Researcher: This site on an SRPBCC family protein from Actinomycetes combines exposed hydrophobic side chains with a few charged ones, so a binder has to cover a greasy surface while accommodating those charges. The target sequence is: MSKIERSVIVDRPIGEVFEFIHDPTKDALWQTTIVESKLLTEGPIRAGSQIQEVRRFLGLRVELSYELTEYEPPRRSSVKALSGPFPFSGSYILEPLERATRFTITGDIEAHGFFKLAEPVFARIAARELETNLGHLKDLLEAQEAEGGGE

The starting 70-residue minibinder is: PPSKDEIIDILITLVRVLYKAIPKLMKKIKKNDDGGDDGEENKNLKKKLKILKKIFKKVIKKLQKVLDDD

Here is the predicted structure of the unmutated complex.
Amino acid sequence: MSKIERSVIVDRPIGEVFEFIHDPTKDALWQTTIVESKLLTEGPIRAGSQIQEVRRFLGLRVELSYELTEYEPPRRSSVKALSGPFPFSGSYILEPLERATRFTITGDIEAHGFFKLAEPVFARIAARELETNLGHLKDLLEAQEAEGGGE
Amino acid sequence: PPSKDEIIDILITLVRVLYKAIPKLMKKIKKNDDGGDDGEENKNLKKKLKILKKIFKKVIKKLQKVLDDD
């Protein structure tokens, strides 16, 4: 099992960050490989909610789904993969910092069988993607404040 | 010549393609074996699987080296 963790500080209130990262209609804005993200279960997002994603990698479309195993606004949520090309479980952890939010993504990567040999590289691929996505998230949320439309 | 980031992205894409293709092929071979169908097609699928696994190992090794340069 390989563990990964990446953080970013976003100069926005914790509630705003939490709502943005749990809105499936926003996922494609900061996660660059997402084409579509859809809530499969009824009602508002909660523990037990299931999400389906379509991602694209150089023209290859990949479907995957995951389940929220924890949902504790505004500080924490956790997921596990239900289907898809990579086994994954992880958490979103938010900490308030005066007028900002520290947003941490943790992940557990456990490859099996033949693919066990690649587990360290899978972890580095995932960490690279986390860093890219967190950077986009920070830029997007902070640009909304800079444009002066934030009330 | 391609940049380091472009090489990494290509190698990652190959990993994702093979991660999807190899289990699919393994499942088809197992289904054929369990059904008693061990004909010439299934033997060819097994040969293809060995080639894909070898390619995957080479791609993983190359990607690890490129990533180690940070």

How do they meet?

Modeller: Binder helix 1 runs from target R128 past F57 and L58 to F115, while helix 2 follows the target's helical surface from F114 to R124. All structures and binding effects here are computed and would need confirming by experiment.

Researcher: Does the binder substitution K20→V tighten or loosen the modelled complex?

Modeller: It tightens it. The helix 1 lysine only grazes target L60, whereas valine rests against it, probably a better hydrophobic match. Binder V17 also gains contact with L60, and binder V15 with target I125. This candidate becomes the current lead.

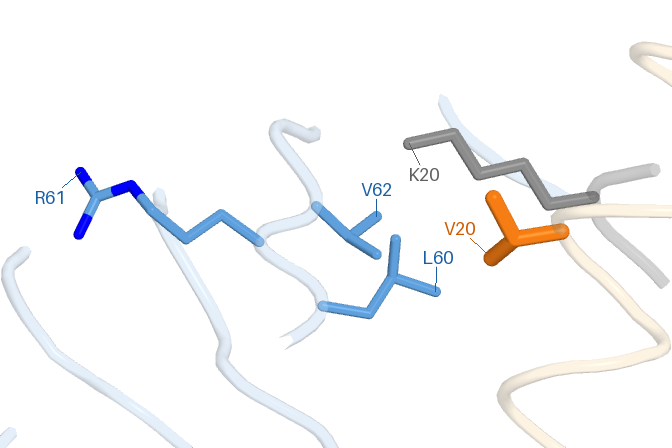
K20→V beside target L60, R61 and V62, with the old side chain gray, the new one orange and target residues blue. Each close-up shows one of several predicted models, with close polar atoms joined by dashes; only those that persist from model to model count as bonds in the text.

Researcher: Is L63→E, in helix 2, favourable for binding?

Modeller: No, it is predicted to be unfavourable. Glutamate keeps leucine's contacts with target V121 and I125, but placing a charge there probably costs more than a new salt bridge between binder D70 and target R128 repays.

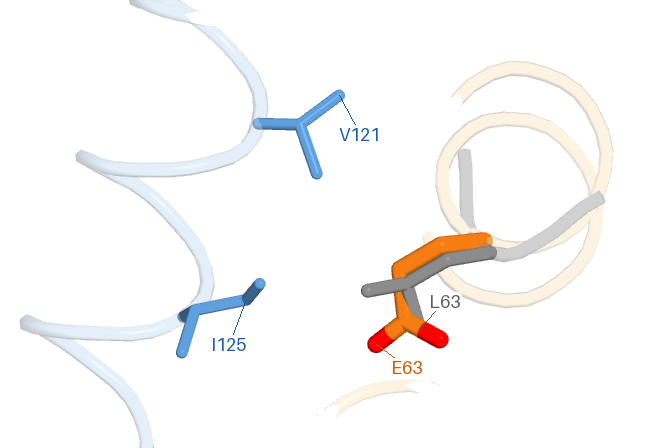
L63→E beside target V121 and I125.

Researcher: Judge I60→V: does predicted binding drop?

Modeller: No, it holds steady. The shorter helix 2 side chain still reaches target A118 and V121, though binder V17 loses touch with target L60. With no gain, the substitution is not kept.

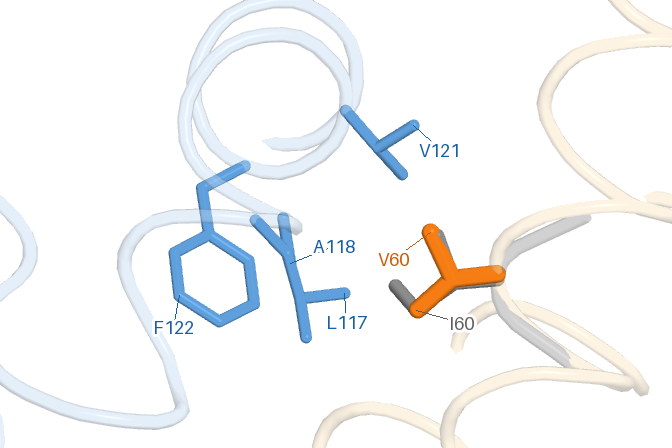
I60→V among target L117, A118, V121 and F122.

Researcher: Does Y19→I, in helix 1, cost us any binding?

Modeller: No cost is predicted. Tyrosine hydrogen-bonds to the backbone of target P85 and touches P85, F86, F115 and F122. Isoleucine gives up that bond and F86, so neither seems essential. The current lead stands.

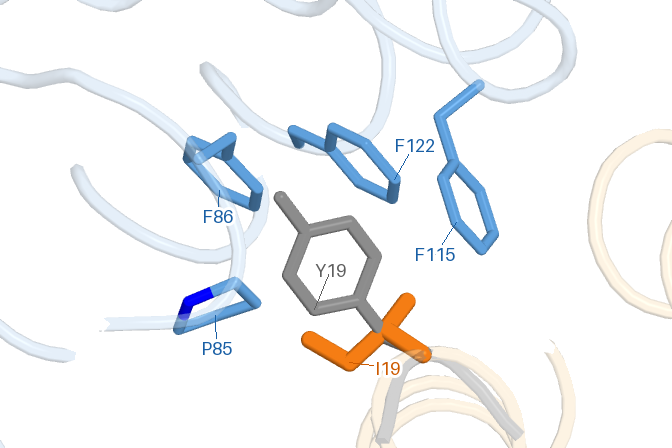
Y19→I among target P85, F86, F115 and F122.

Researcher: Is D9→W tolerated without loss of affinity?

Modeller: Yes, with predicted affinity about unchanged. This helix 1 position trades a salt bridge to target R128 for contact with target L58, perhaps an even exchange. Aspartate stays.

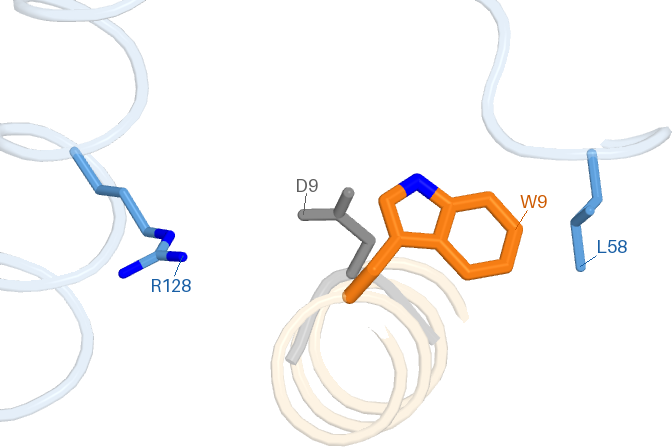
D9→W with target L58 and R128.

Researcher: Does A21→G tighten or loosen the complex?

Modeller: Neither, in the model. This helix 1 position makes no lasting target contact as alanine or glycine. Binder V17 slips off target L60 at no evident cost, and alanine stays.

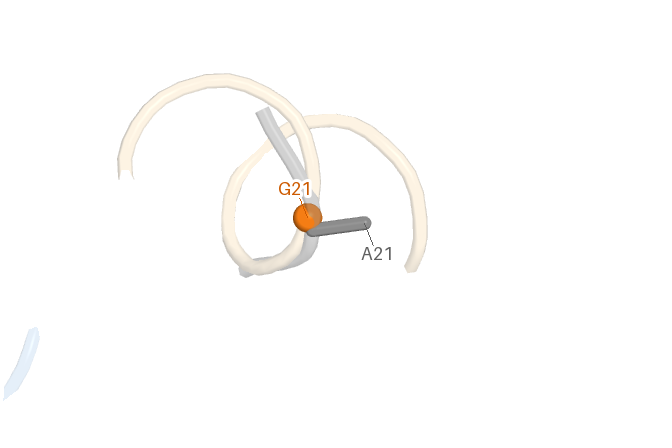
A21→G, with no target residue close enough to draw.

Researcher: Is D5→K a favourable change?

Modeller: No, it is predicted to be strongly unfavourable. Aspartate, early in helix 1, forms a salt bridge with target R128, and lysine may turn that attraction into repulsion. The model cannot place this candidate reliably, so its contacts are unknown.

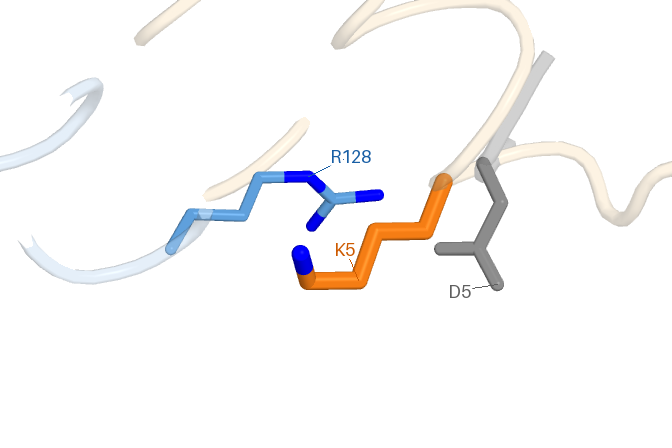
D5→K laid onto the earlier design's pose, beside target R128.

Researcher: Judge I22→R: does binding drop?

Modeller: Yes, predicted binding drops sharply. Isoleucine, late in helix 1, lies against target F115, and a long, charged arginine plausibly fits that aromatic patch poorly. Again the placement is too uncertain to confirm the reason.

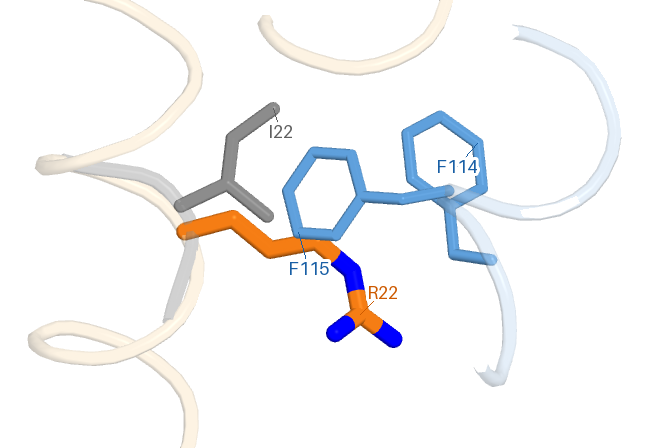
I22→R laid onto the earlier design's pose, beside target F114 and F115.

Researcher: Does T13→G cost us anything?

Modeller: No, it gains predicted binding. Threonine leans on target F57 and L58, which glycine hardly reaches. However, binder L14 now meets target L58, binder R16 meets target F86, and binder V17 meets target F57. Removing the side chain may let helix 1 settle closer. This becomes the current lead.

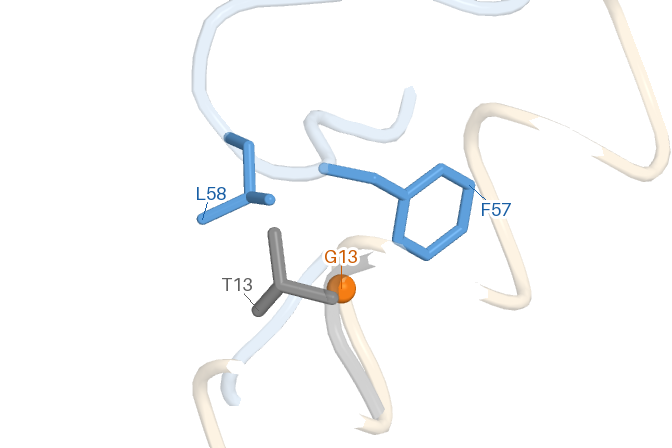
T13→G beside target F57 and L58.

Researcher: Is Y19→E tolerated without loss of affinity?

Modeller: Yes, predicted affinity holds. Glutamate keeps tyrosine's contacts with target F86 and F122 and exchanges F115 for P85, while binder R16 loses F86. The position seems to accept even a charge, but the current lead stands.

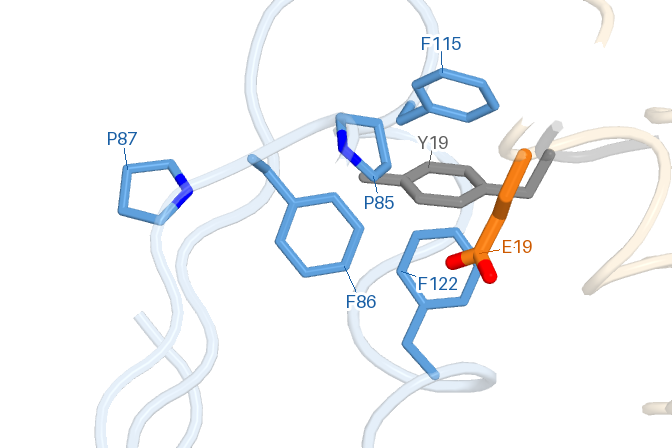
Y19→E among target P85, F86, P87, F115 and F122.

Researcher: Does D68→S tighten or loosen the complex?

Modeller: Neither; the modelled complex is about as tight. Serine only brushes target R124, where aspartate forms a salt bridge. That pair, near the end of helix 2, may be too exposed to water to contribute much. Aspartate stays.

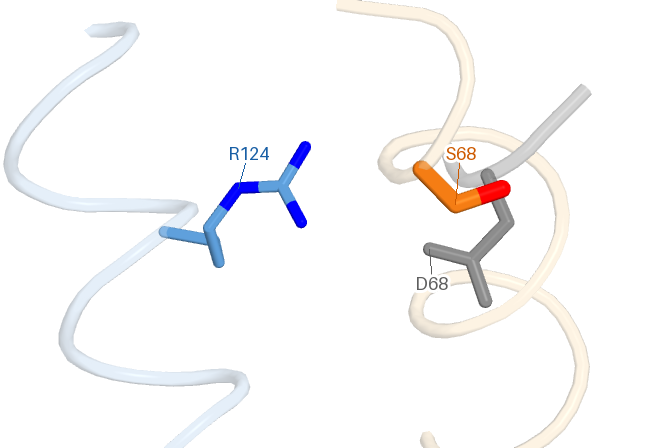
D68→S beside target R124.

Researcher: Is V17→Y favourable?

Modeller: No, the prediction is unfavourable. Valine touches target F57 and L60, but tyrosine keeps only L60, and binder R16 loses target F86. The larger ring may stop helix 1 from sitting snugly.

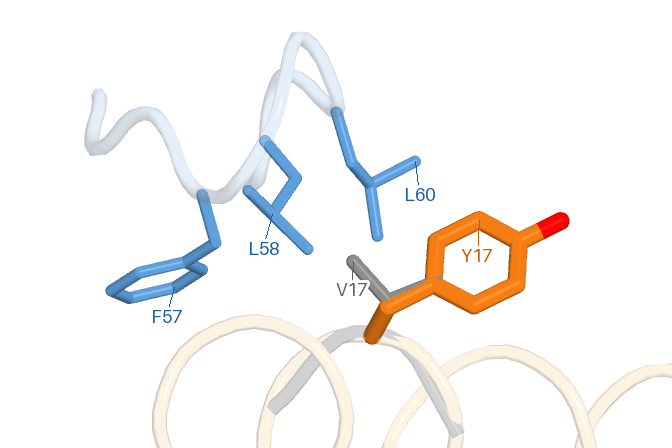
V17→Y beside target F57, L58 and L60.

Researcher: Judge L63→E again, now with G13 present: does binding drop?

Modeller: Yes, it drops in the model. Leucine touches target V121 and I125, while glutamate now reaches only V121. A loss in both backgrounds suggests that this spot needs a nonpolar side chain.

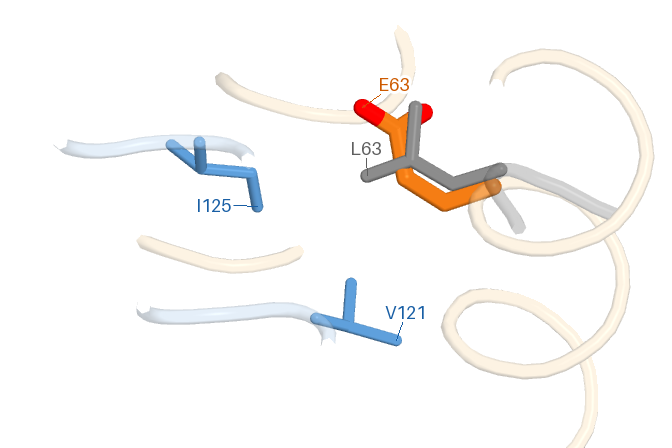
L63→E beside target V121 and I125.

Researcher: Does I8→R, in helix 1, cost us any binding?

Modeller: No, predicted binding holds. Arginine lies against target R128 as isoleucine does, bringing like charges together. Binder D5 and D9 lose their salt bridges to R128, and binder R16 loses target F86, but binder D70 pairs with R128, which may compensate. So a lost bridge alone may not explain D5→K. Isoleucine stays.

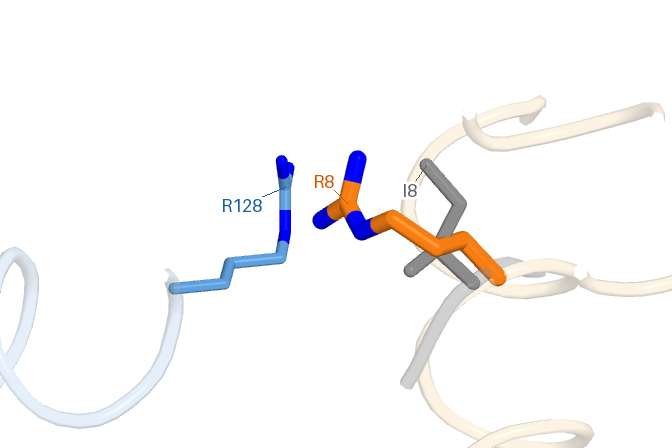
I8→R beside target R128.

Researcher: Is V15→I tolerated without loss of affinity?

Modeller: Yes, with expected affinity much the same. Both hydrophobic side chains reach from helix 1 to target F122 and I125. Binder V17 picks up target L58 without evident benefit, so valine stays.

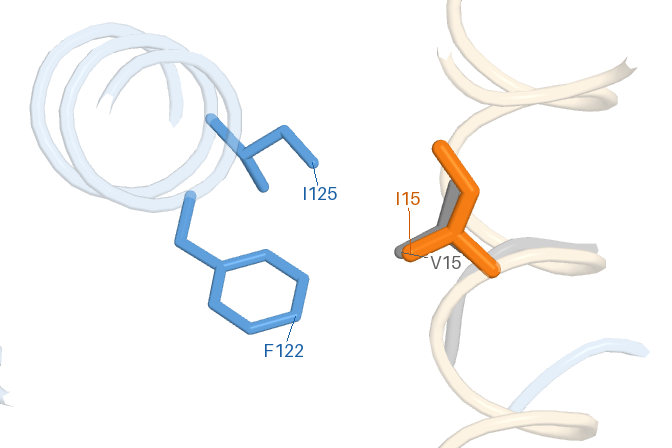
V15→I beside target F122 and I125.

Researcher: Does L18→Y tighten or loosen the complex?

Modeller: Neither, as modelled. Leucine and tyrosine both only skim target F115, so extra bulk at this helix 1 position appears to add little. Leucine stays.

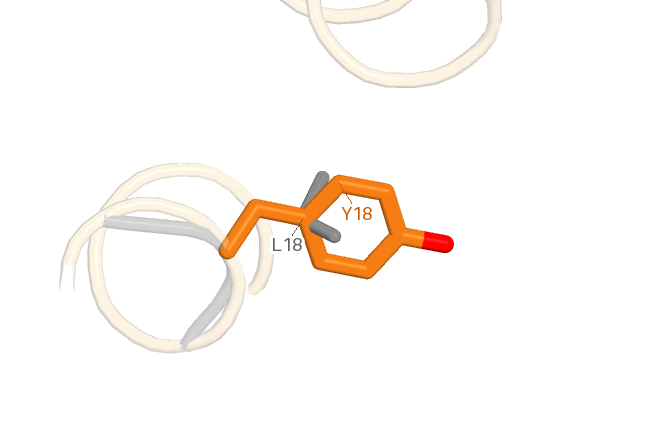
L18→Y, with no target residue close enough to draw.

Researcher: Is L67→V favourable?

Modeller: No, it is predicted to be unfavourable. Leucine lies along target R124, and its backbone hydrogen-bonds to that residue. Valine keeps the contact but loses the bond, perhaps because its branching near the backbone unsettles the end of helix 2.

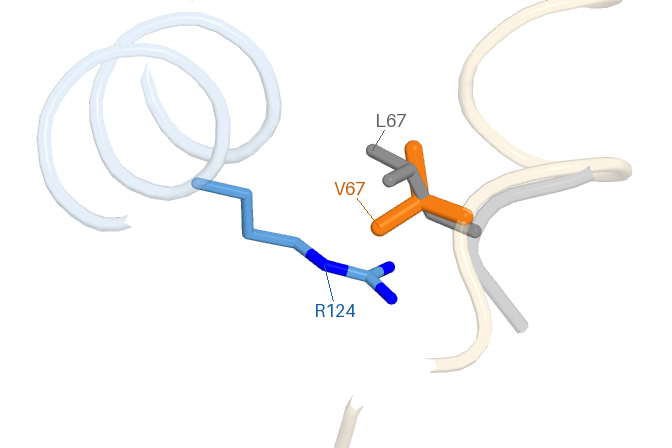
L67→V beside target R124.

Researcher: Judge Y19→Q: does binding drop?

Modeller: No, predicted binding climbs, and this becomes the current lead. Glutamine touches target F86, F115 and F122 just as tyrosine does, so the contacts do not explain the gain, or why isoleucine and glutamate bring none.

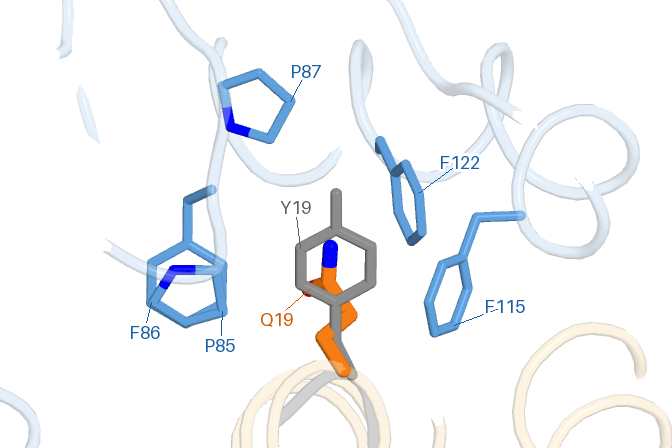
Y19→Q among target P85, F86, P87, F115 and F122.

Researcher: Does F56→W, in helix 2, cost us any binding?

Modeller: No, computed binding holds. Either ring sits against target F114, F115, A118 and F122, so the larger one finds no new partner, and binder K57 loses F114. Phenylalanine stays.

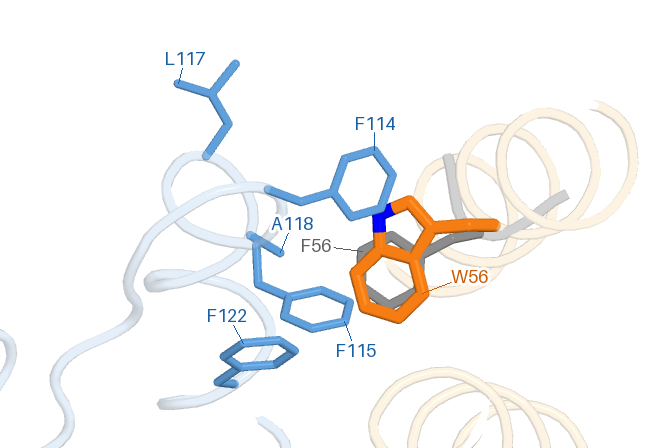
F56→W among target F114, F115, L117, A118 and F122.

Researcher: Which design comes out best overall?

Modeller: The one carrying T13→G + Y19→Q + K20→V, which has a confidently modelled interface and is predicted to bind far better than the start. Its sequence is: PPSKDEIIDILIGLVRVLQVAIPKLMKKIKKNDDGGDDGEENKNLKKKLKILKKIFKKVIKKLQKVLDDD

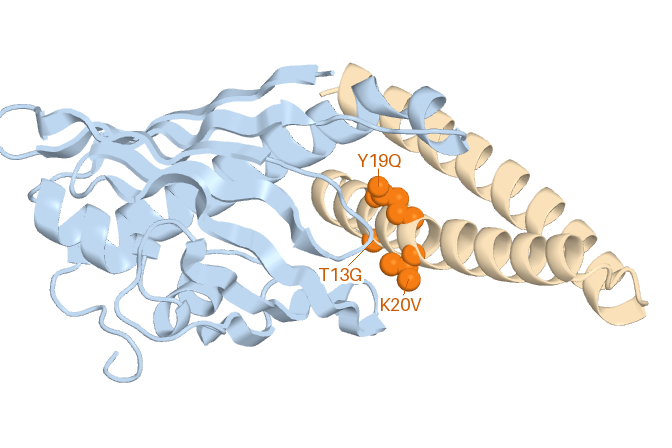
The final complex, with the target pale blue, the binder pale orange and side chains that differ from the start as orange spheres.

Researcher: What does this target want from a binder?

Modeller: The predictions favour hydrophobic cover along both helices. Binder I22 and F56 cover target F114 and F115, while binder V15, I60 and L63 line the target stretch from A118 to I125. Modest size changes are tolerated at binder positions 15, 56 and 60.

Facing target F57, L58 and L60, the predictions favour compact residues: glycine at binder position 13 and valines at 17 and 20. Position 19 accepts varied chemistry but does best with glutamine. Keep binder D5 near target R128 and binder L67 against target R124; the salt bridges from binder D9 and D68 each appear dispensable.

Above all, avoid lysine at binder position 5 and arginine at 22. Glutamate at 63, tyrosine at 17 and valine at 67 also weaken predicted binding.